The target is Grainyhead-like protein 1 homolog.

Target sequence: MKRMACVAEEDICVPQPKKPKVDLQRRVLLYVRKECDEVFDALMLRSPTLNALTEAISEKYALPIDKKARVYQKSKKGVLVNMDDNMIQHYSNEDTFILAVESSAESFRVTLSEI

Starting minibinder sequence: NRWLEQVYIYFRQGPEEPEREEIRELAFRFDDLYRENEDPEIKRLIREIQNLIHNFLQELARRELSEEEEAELFREFRREFLERLRRLLDYINQ

Backbone model:
């Protein structure tokens, strides 16, 4: 694989239609609590990705990370949306959520509810 | 080690209240340090510092603090943070 174009980009001004850069080295700090709790826990994501989110949740709450976990975000209006990397990449530091974990037969569901 | 000493000197000087972004950077750097070290005593000291940082950030997020209350909260945090950081530095440098 050749990467000559990457090295020469400093002086190249040819317009390129490019997607916005994603900084996968960016860390994300979130605060979460259960519905019944008053105090938030810190979730330290190593990158703005779903994998980093699930790892942080698993470490904090001792959940099996290798099992089928379905992760959702619940909007203020109650809309349940599948979580993905794009959603997490738009989080701001210290964004807060109510965390719910529900177990079922062979999977568990994680829901981050907007406050 | 040099970063830890710089942080100690910075907070010891009695600065104006640091920006929230600076405190979050402390949190991430101490998380890195925790994961990089295997010495149980270093990890214990880092964990105590992490708890102080997150307690402080969460209290700031309450948003009902007056400027005077916020300044008092920062002074208490600084005192406790410096105490723990000094212990960590003493342990590392022995």
């Amino acid at each position: 694989m050749k990467r000559m174009a990457c090295v020469a980009e400093e002086d190249i001004c040819v317009p390129q239609p490019k997607k916005p850069k994603v900084d996968l080295q960016r860390r994300v700090l979130l605060y979460v609590r259960k519905e019944c709790d008053e105090v938030f826990d810190a979730l330290m994501l190593r990158s703005p990705t779903l994998n980093a989110l699930t790892e942080a949740i698993s470490e904090k709450y001792a959940l099996p990370i290798d099992k089928k976990a379905r992760v959702y975000q619940k909007s203020k209006k109650g809309v349940l949306v599948n979580m993905d990397d794009n959603m997490i990449q738009h989080y701001s530091n210290e964004d807060t959520f109510i965390l719910a974990v529900e177990s079922s037969a062979e999977s568990f569901r994680v829901t981050l509810s907007e406050i | 080690n040099r970063w830890l000493e710089q942080v100690y000197i910075y907070f010891r000087q009695g600065p104006e209240e640091p920006e929230r972004e600076e405190i979050r950077e402390l949190a991430f750097r101490f998380d890195d340090l925790y994961r990089e070290n295997e010495d149980p005593e270093i990890k214990r000291l880092i964990r105590e510092i992490q708890n102080l940082i997150h307690n402080f950030l969460q209290e700031l997020a309450r948003r009902e603090l007056s400027e005077e209350e916020e300044a008092e909260l920062f002074r208490e945090f600084r005192r406790e943070f410096l105490e723990r950081l000094r212990r960590l530095l003493d342990y590392i440098n022995q």

Every structure and binding effect described here was computed, and none was measured.

## Round 1: positions 10, 27 and 54

We begin with phenylalanine in place of the binder's Tyr10, leucine in place of Ala27 and isoleucine in place of His54, which together were predicted to strengthen binding greatly. Position 10, in helix 1, made no lasting target contact either way. In helix 2, alanine had only grazed the target's Met44, whereas Leu27 rested on both Leu29 and Met44, plausibly covering that hydrophobic patch better. In helix 3, Ile54 kept to target Ala42, giving up histidine's contacts with Leu29 and Met44 and its hydrogen bond to Tyr31. Binder Asp32 also gained a salt bridge to target Arg46. This design became the parent.

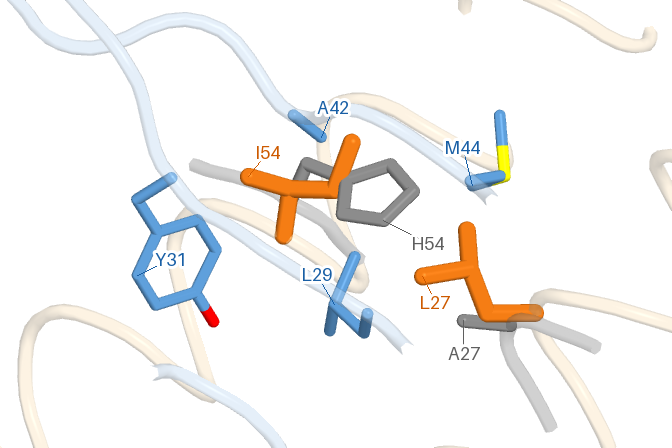
Isoleucine in place of His54 and leucine in place of Ala27, with old side chains gray, new ones orange, and target Leu29, Tyr31, Ala42 and Met44 blue. Dashes in these pictures mark polar contacts in a single prediction; the discussion ignores those that don't recur across predictions.

## Round 2: positions 24 and 35

Asparagine in place of Arg24, with glutamate in place of Arg35, was predicted to be very damaging. These helix 2 arginines had formed salt bridges with the target's Glu94 and Glu59, respectively. The variant had no reliable placement, perhaps because both bridges were removed and Glu35 would bring negative charge toward Glu59.

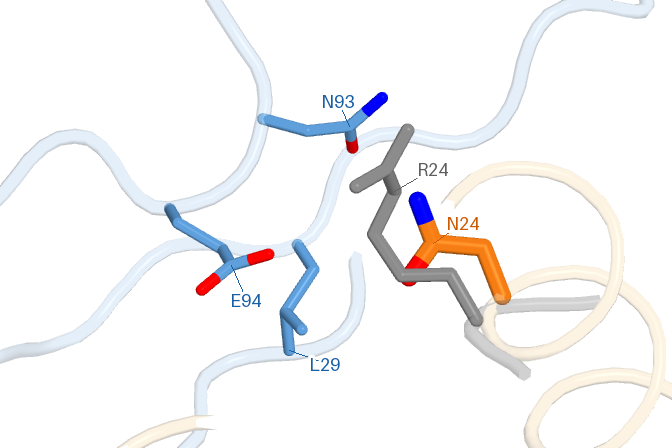
Asparagine in place of Arg24, overlaid on the parent's pose, near target Leu29, Asn93 and Glu94.

## Round 3: positions 24, 27 and 50

With threonine in place of Arg24, glutamine in place of Leu27 and tyrosine in place of Gln50, the design was expected to be a much weaker binder. It docked differently, with all three new residues touching the target's Leu80, and Gln27 and Tyr50 hydrogen-bonding to the backbone there. These contacts apparently could not replace Leu27's hold on target Leu29 and Met44 or Arg24's bridge to Glu94.

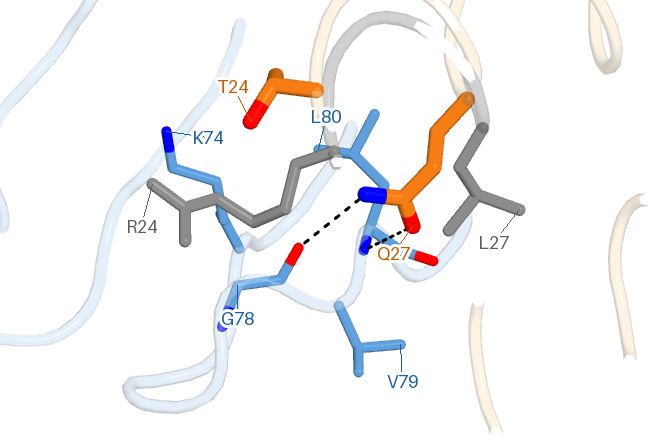
Glutamine in place of Leu27 and threonine in place of Arg24, with the parent overlaid on the new pose, near target Gly78, Val79 and Leu80.

## Round 4: positions 20 and 47

Binding was predicted to weaken sharply with tyrosine in place of Arg20 and lysine in place of Arg47. In a shifted pose, Tyr20 in helix 2 lay against the target's Glu94 and hydrogen-bonded to it, but a neutral ring could not reproduce arginine's salt bridge. Position 47, in helix 3, lost only a glancing contact with target Met44, making the missing charge at 20 the likelier cause.

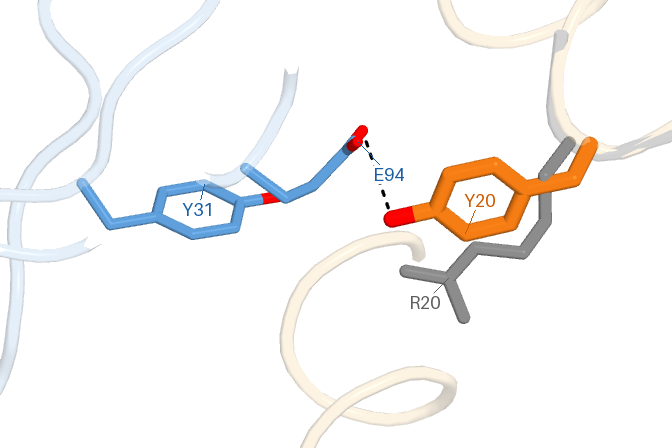
Tyrosine in place of Arg20, with the parent overlaid on the new pose, near target Tyr31 and Glu94.

## Round 5: positions 24, 28 and 58

Next came valine in place of Arg24, aspartate in place of Phe28 and leucine in place of Gln58, a set predicted to bind far worse. No dependable pose emerged. Phe28, in helix 2, had lain across the target's Arg27, Val28, Leu29 and Met44, a largely nonpolar surface where a small, charged aspartate would be costly to bury. The other mutations may also have contributed.

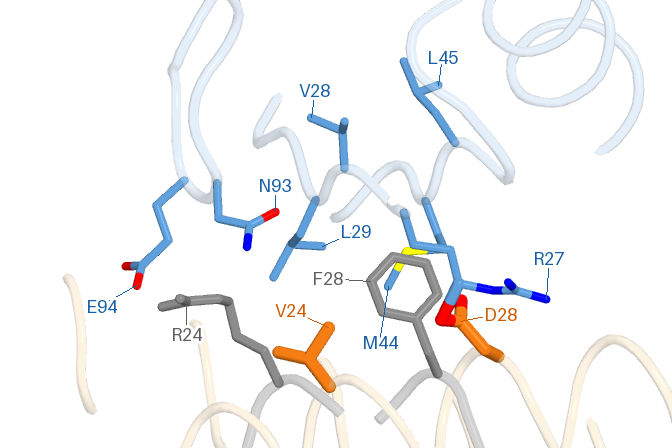
Aspartate in place of Phe28 and valine in place of Arg24, near target Arg27, Leu29, Met44 and Glu94.

## Round 6: positions 28 and 35

Alanine in place of Phe28 and tyrosine in place of Arg35 were predicted to weaken binding severely. The binder's position on the target became uncertain. Alanine is nonpolar, but its methyl group probably left much of the ring's space empty, while Tyr35 lacked the charge to pair with target Glu59.

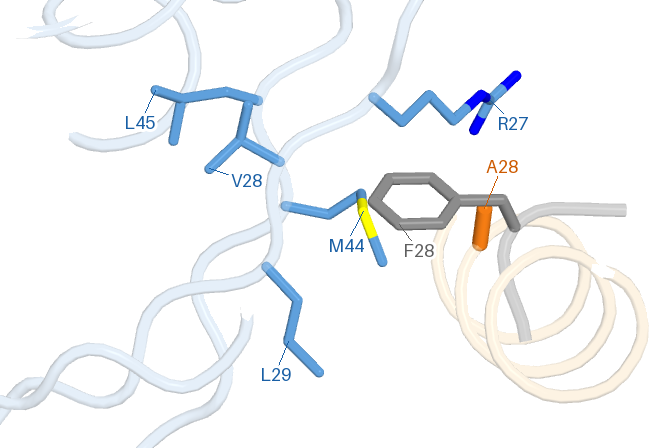
Alanine in place of Phe28, near target Arg27, Val28, Leu29 and Met44.

## Round 7: positions 50 and 54

A much weaker binder was expected from valine in place of Gln50 and methionine in place of Ile54. Gln50 had only brushed the target's Met44, and Ile54 had sat on Ala42. The variant found no convincing pose, which those modest contacts do not readily explain.

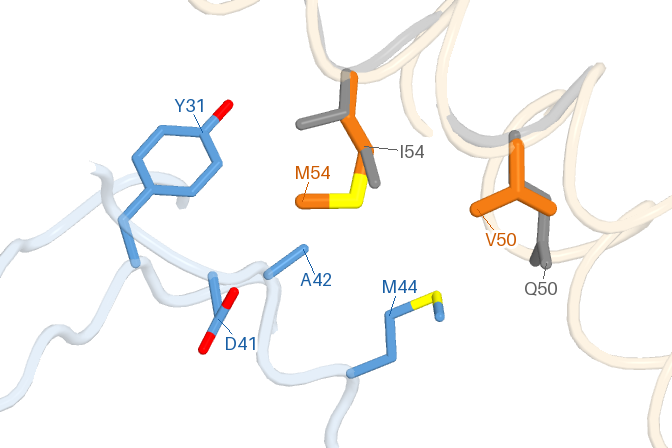
Methionine in place of Ile54 and valine in place of Gln50, overlaid on the parent's pose, near target Ala42 and Met44.

## Round 8: positions 28 and 61

Tyrosine in place of Phe28, together with tyrosine in place of Ala61, was predicted to bind worse. As the pose shifted, Tyr28 hydrogen-bonded to the target's Asn93 and the backbone of Leu29, but left Val28 and Met44. In helix 3, Tyr61 reached target Tyr31 and Glu94, where alanine had merely skimmed Glu94. The new hydroxyl at 28 or the bulk at 61 may have disturbed the original fit.

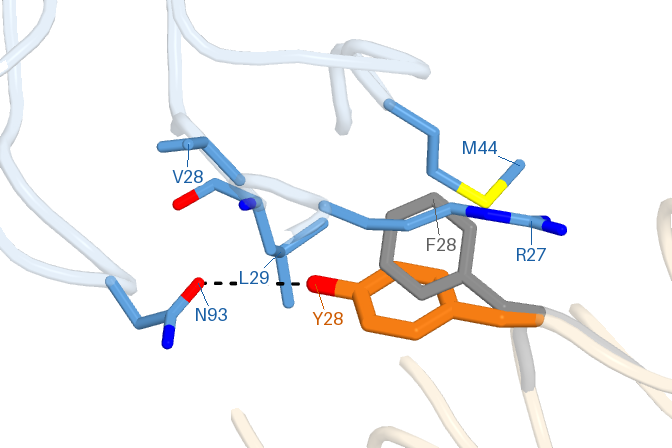
Tyrosine in place of Phe28, with the parent overlaid on the new pose, near target Leu29, Met44 and Asn93.

## Round 9: positions 27 and 28

Alanine in place of Leu27 and tryptophan in place of Phe28 were predicted to be tolerated, with essentially no change. Ala27 scarcely reached the target's Met44, while Trp28 kept Arg27 and Met44 and traded Val28 and Leu29 for Leu45 and Arg46. In the shifted pose, binder Ile54 took up contact with target Leu29, so the hydrophobic patch seems to have been covered another way. The parent was retained.

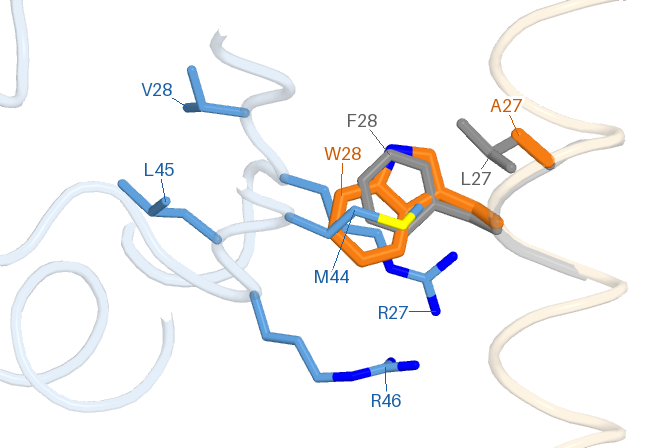
Tryptophan in place of Phe28 and alanine in place of Leu27, with the parent overlaid on the new pose, near target Arg27, Met44, Leu45 and Arg46.

## Round 10: positions 28, 32 and 50

The combination of threonine in place of Phe28, glutamate in place of Asp32 and glutamate in place of Gln50 was predicted to be highly damaging. Its docking was unresolved. Asp32, in helix 2, had bridged the target's Arg27 and Arg46, and glutamate kept that charge with a longer reach. Losing the aromatic ring at 28 was therefore the stronger suspect, though it was not tested alone.

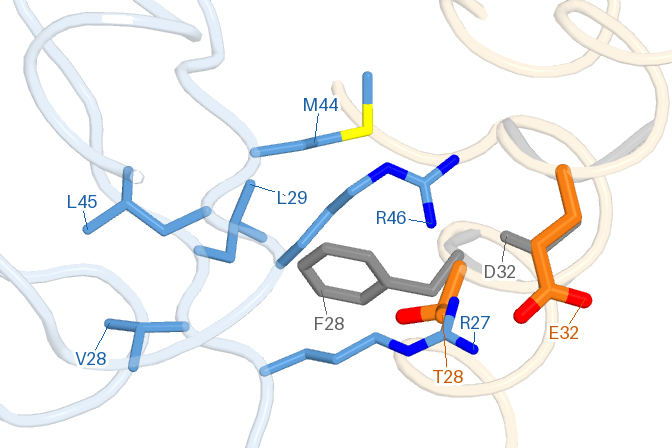
Threonine in place of Phe28 and glutamate in place of Asp32, overlaid on the parent's pose, near target Arg27, Met44 and Arg46.

## Round 11: positions 24, 28 and 35

Lysine in place of Arg24, tyrosine in place of Phe28 and serine in place of Arg35 gave a design predicted to bind much worse. It could not be placed with confidence. Lysine preserved the charge that had paired with target Glu94, but serine was probably too short for Glu59, and Tyr28 added a polar group to the hydrophobic center.

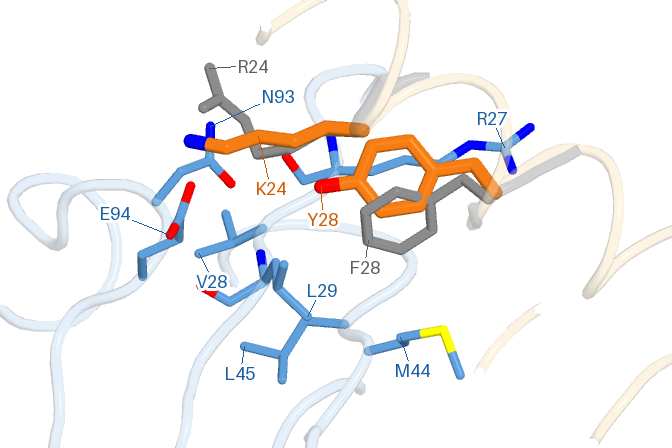
Tyrosine in place of Phe28 and lysine in place of Arg24, overlaid on the parent's pose, near target Leu29, Met44 and Glu94.

## Round 12: positions 35 and 62

Histidine in place of Arg35 and phenylalanine in place of Arg62 were predicted to be advantageous. Arg35 had bridged to the target's Glu59 while sitting close to the like-charged Arg46. Histidine, usually neutral, hydrogen-bonded to both and plausibly eased that repulsion, and binder Arg47 took over the salt bridge. In helix 3, Arg62 had made no persistent contact, whereas Phe62 settled against target Tyr31, Phe40 and Thr96, a natural setting for an aromatic ring. Both mutations were carried into the new parent.

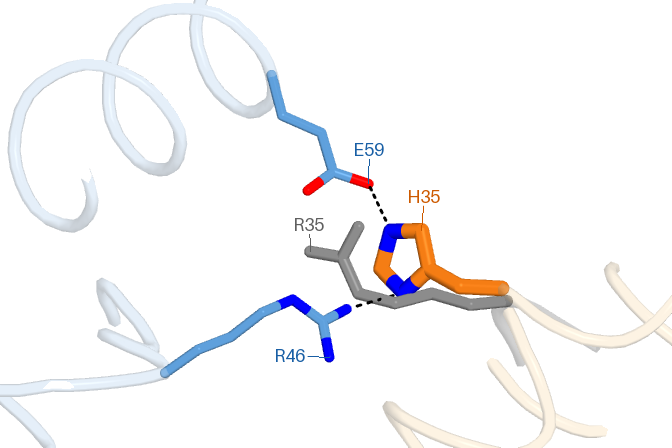
Histidine in place of Arg35, near target Arg46 and Glu59.

## Round 13: positions 47 and 62

With alanine in place of Arg47 and lysine in place of Phe62, binding was predicted to weaken greatly. The pose moved, and neither new residue held on to the target. The bridge to target Glu59 and the packing against Tyr31, Phe40 and Thr96 disappeared together, so either loss could have mattered.

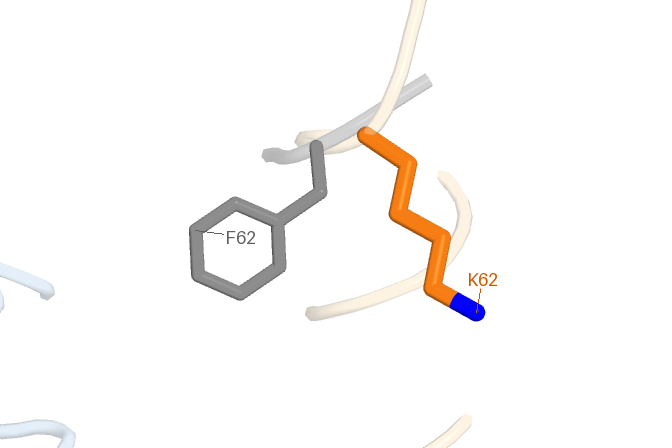
Lysine in place of Phe62, with the parent overlaid on the new pose and no target residue near enough to draw.

## Round 14: positions 20, 50 and 62

Glutamate in place of Arg20, methionine in place of Gln50 and tyrosine in place of Phe62 were expected to make a far weaker binder. Glu20 faced the target's Glu94 with the same charge, presumably turning attraction into repulsion. Tyr62 kept only target Tyr31, and binder Arg47 lost its bridge to Glu59. Met50 made fuller contact with target Met44, evidently without compensating.

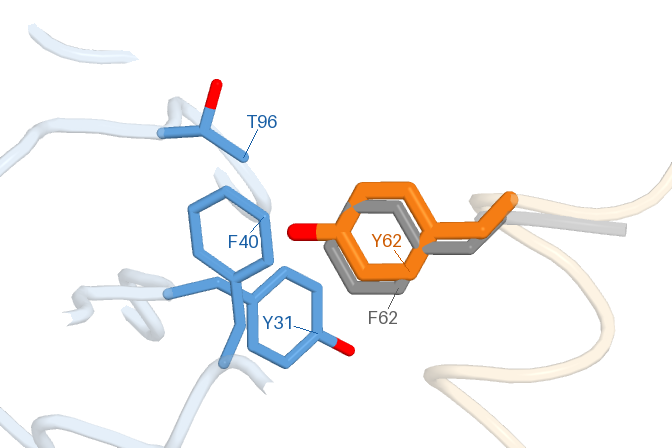
Tyrosine in place of Phe62, near target Tyr31, Phe40 and Thr96.

## Round 15: positions 20, 32 and 47

Histidine in place of Arg20, tyrosine in place of Asp32 and lysine in place of Arg47 were predicted to be damaging. The old side chains had formed salt bridges at the target's Glu94, at Arg27 and Arg46, and at Glu59, respectively. None of the replacements kept a stable contact, even the positively charged lysine. The shifted binder brought its Trp3 against target Pro15 and Pro17, apparently an inadequate exchange.

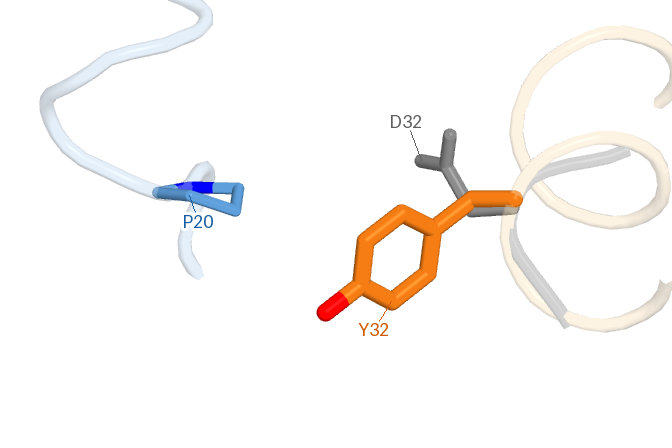
Tyrosine in place of Asp32, with the parent overlaid on the new pose, near target Pro20.

## Round 16: positions 27 and 31

The variant with arginine in place of Leu27 and asparagine in place of Asp31 was predicted to bind far worse. No trustworthy pose was found. Arginine would put a charge on the target's hydrophobic Leu29 and Met44. Asp31, in helix 2, had touched Met44 and paired with target Arg46, and neutral asparagine could not preserve that salt bridge.

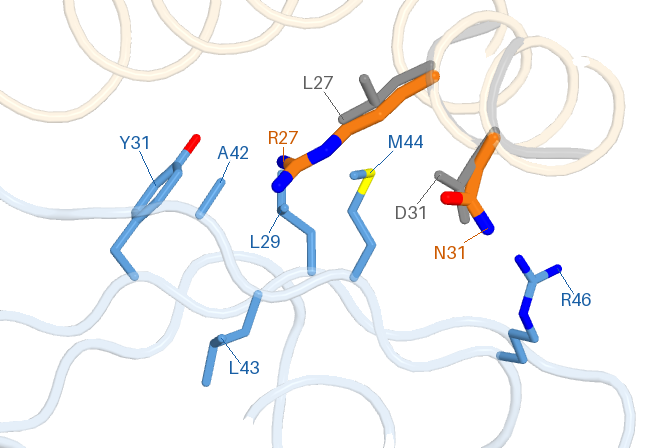
Arginine in place of Leu27 and asparagine in place of Asp31, overlaid on the parent's pose, near target Leu29, Met44 and Arg46.

## Round 17: positions 24 and 58

Isoleucine in place of Arg24, with leucine in place of Gln58, was predicted to strengthen binding. Ile24 gave up the salt bridge to the target's Glu94 but nestled against Leu29, Asn93 and Glu94, while binder Arg20 still supplied a positive partner. In helix 3, Leu58 exchanged glutamine's hydrogen bond to the target's Phe40 backbone for contact with Phe40 and Asp41, and kept Tyr31.

Nearby, binder Glu21 gained a hydrogen bond to target Asn93, and binder Glu25 a salt bridge to target Arg27, although His35 lost its bond to target Glu59. Improved nonpolar packing may explain the gain, which suggests that Leu58 was not the main problem in round 5. Both mutations were kept.

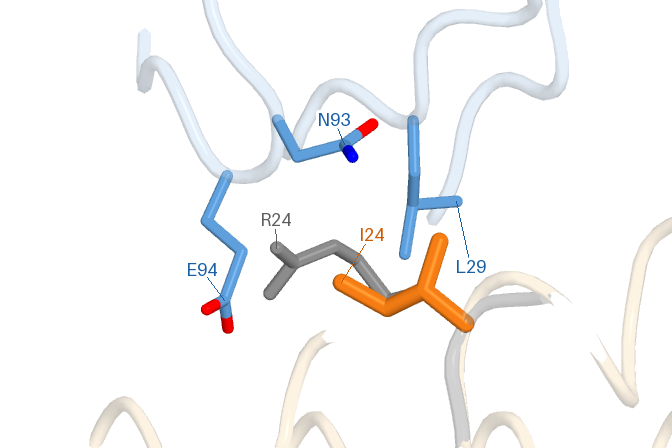
Isoleucine in place of Arg24, with the parent overlaid on the new pose, near target Leu29, Asn93 and Glu94.

## The design as a whole

The best design overall came from round 17 and combined the mutations of rounds 1, 12 and 17. It had a confidently modelled interface and was predicted to bind far better than the starting minibinder.

Final sequence: NRWLEQVYIFFRQGPEEPEREEIIELLFRFDDLYHENEDPEIKRLIREIQNLIINFLLELAFRELSEEEEAELFREFRREFLERLRRLLDYINQ

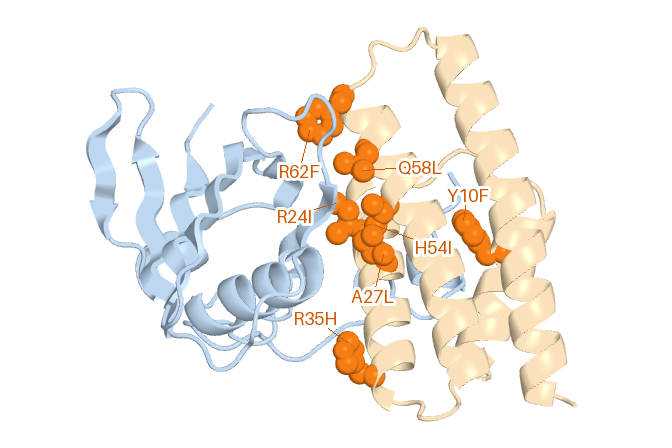
The final complex, with the target pale blue, the binder pale orange and the side chains changed from the start as orange spheres.

## What this target wants

The predictions favored a hydrophobic face across binder helices 2 and 3. Ile24, Leu27 and Phe28 covered the region around target Leu29 and Met44, Ile54 sat on Ala42, and Leu58 and Phe62 met Tyr31 and Phe40. Position 28 appeared to need a large aromatic side chain, with phenylalanine retained and tryptophan tolerated alongside Ala27.

Around that face, they favored complementary charges: binder Arg20 for target Glu94, Arg47 for Glu59, and Glu25, Asp31 and Asp32 for the target's Arg27 and Arg46. Histidine suited binder position 35, beside target Arg46.

They disfavored small or polar side chains at binder position 28, polar or charged ones at 27 and 62, and the loss of arginine at 20. Extra hydrogen bonds did not rescue designs whose packing was disturbed. Because mutations always came in groups, each of these preferences remains an inference about its position.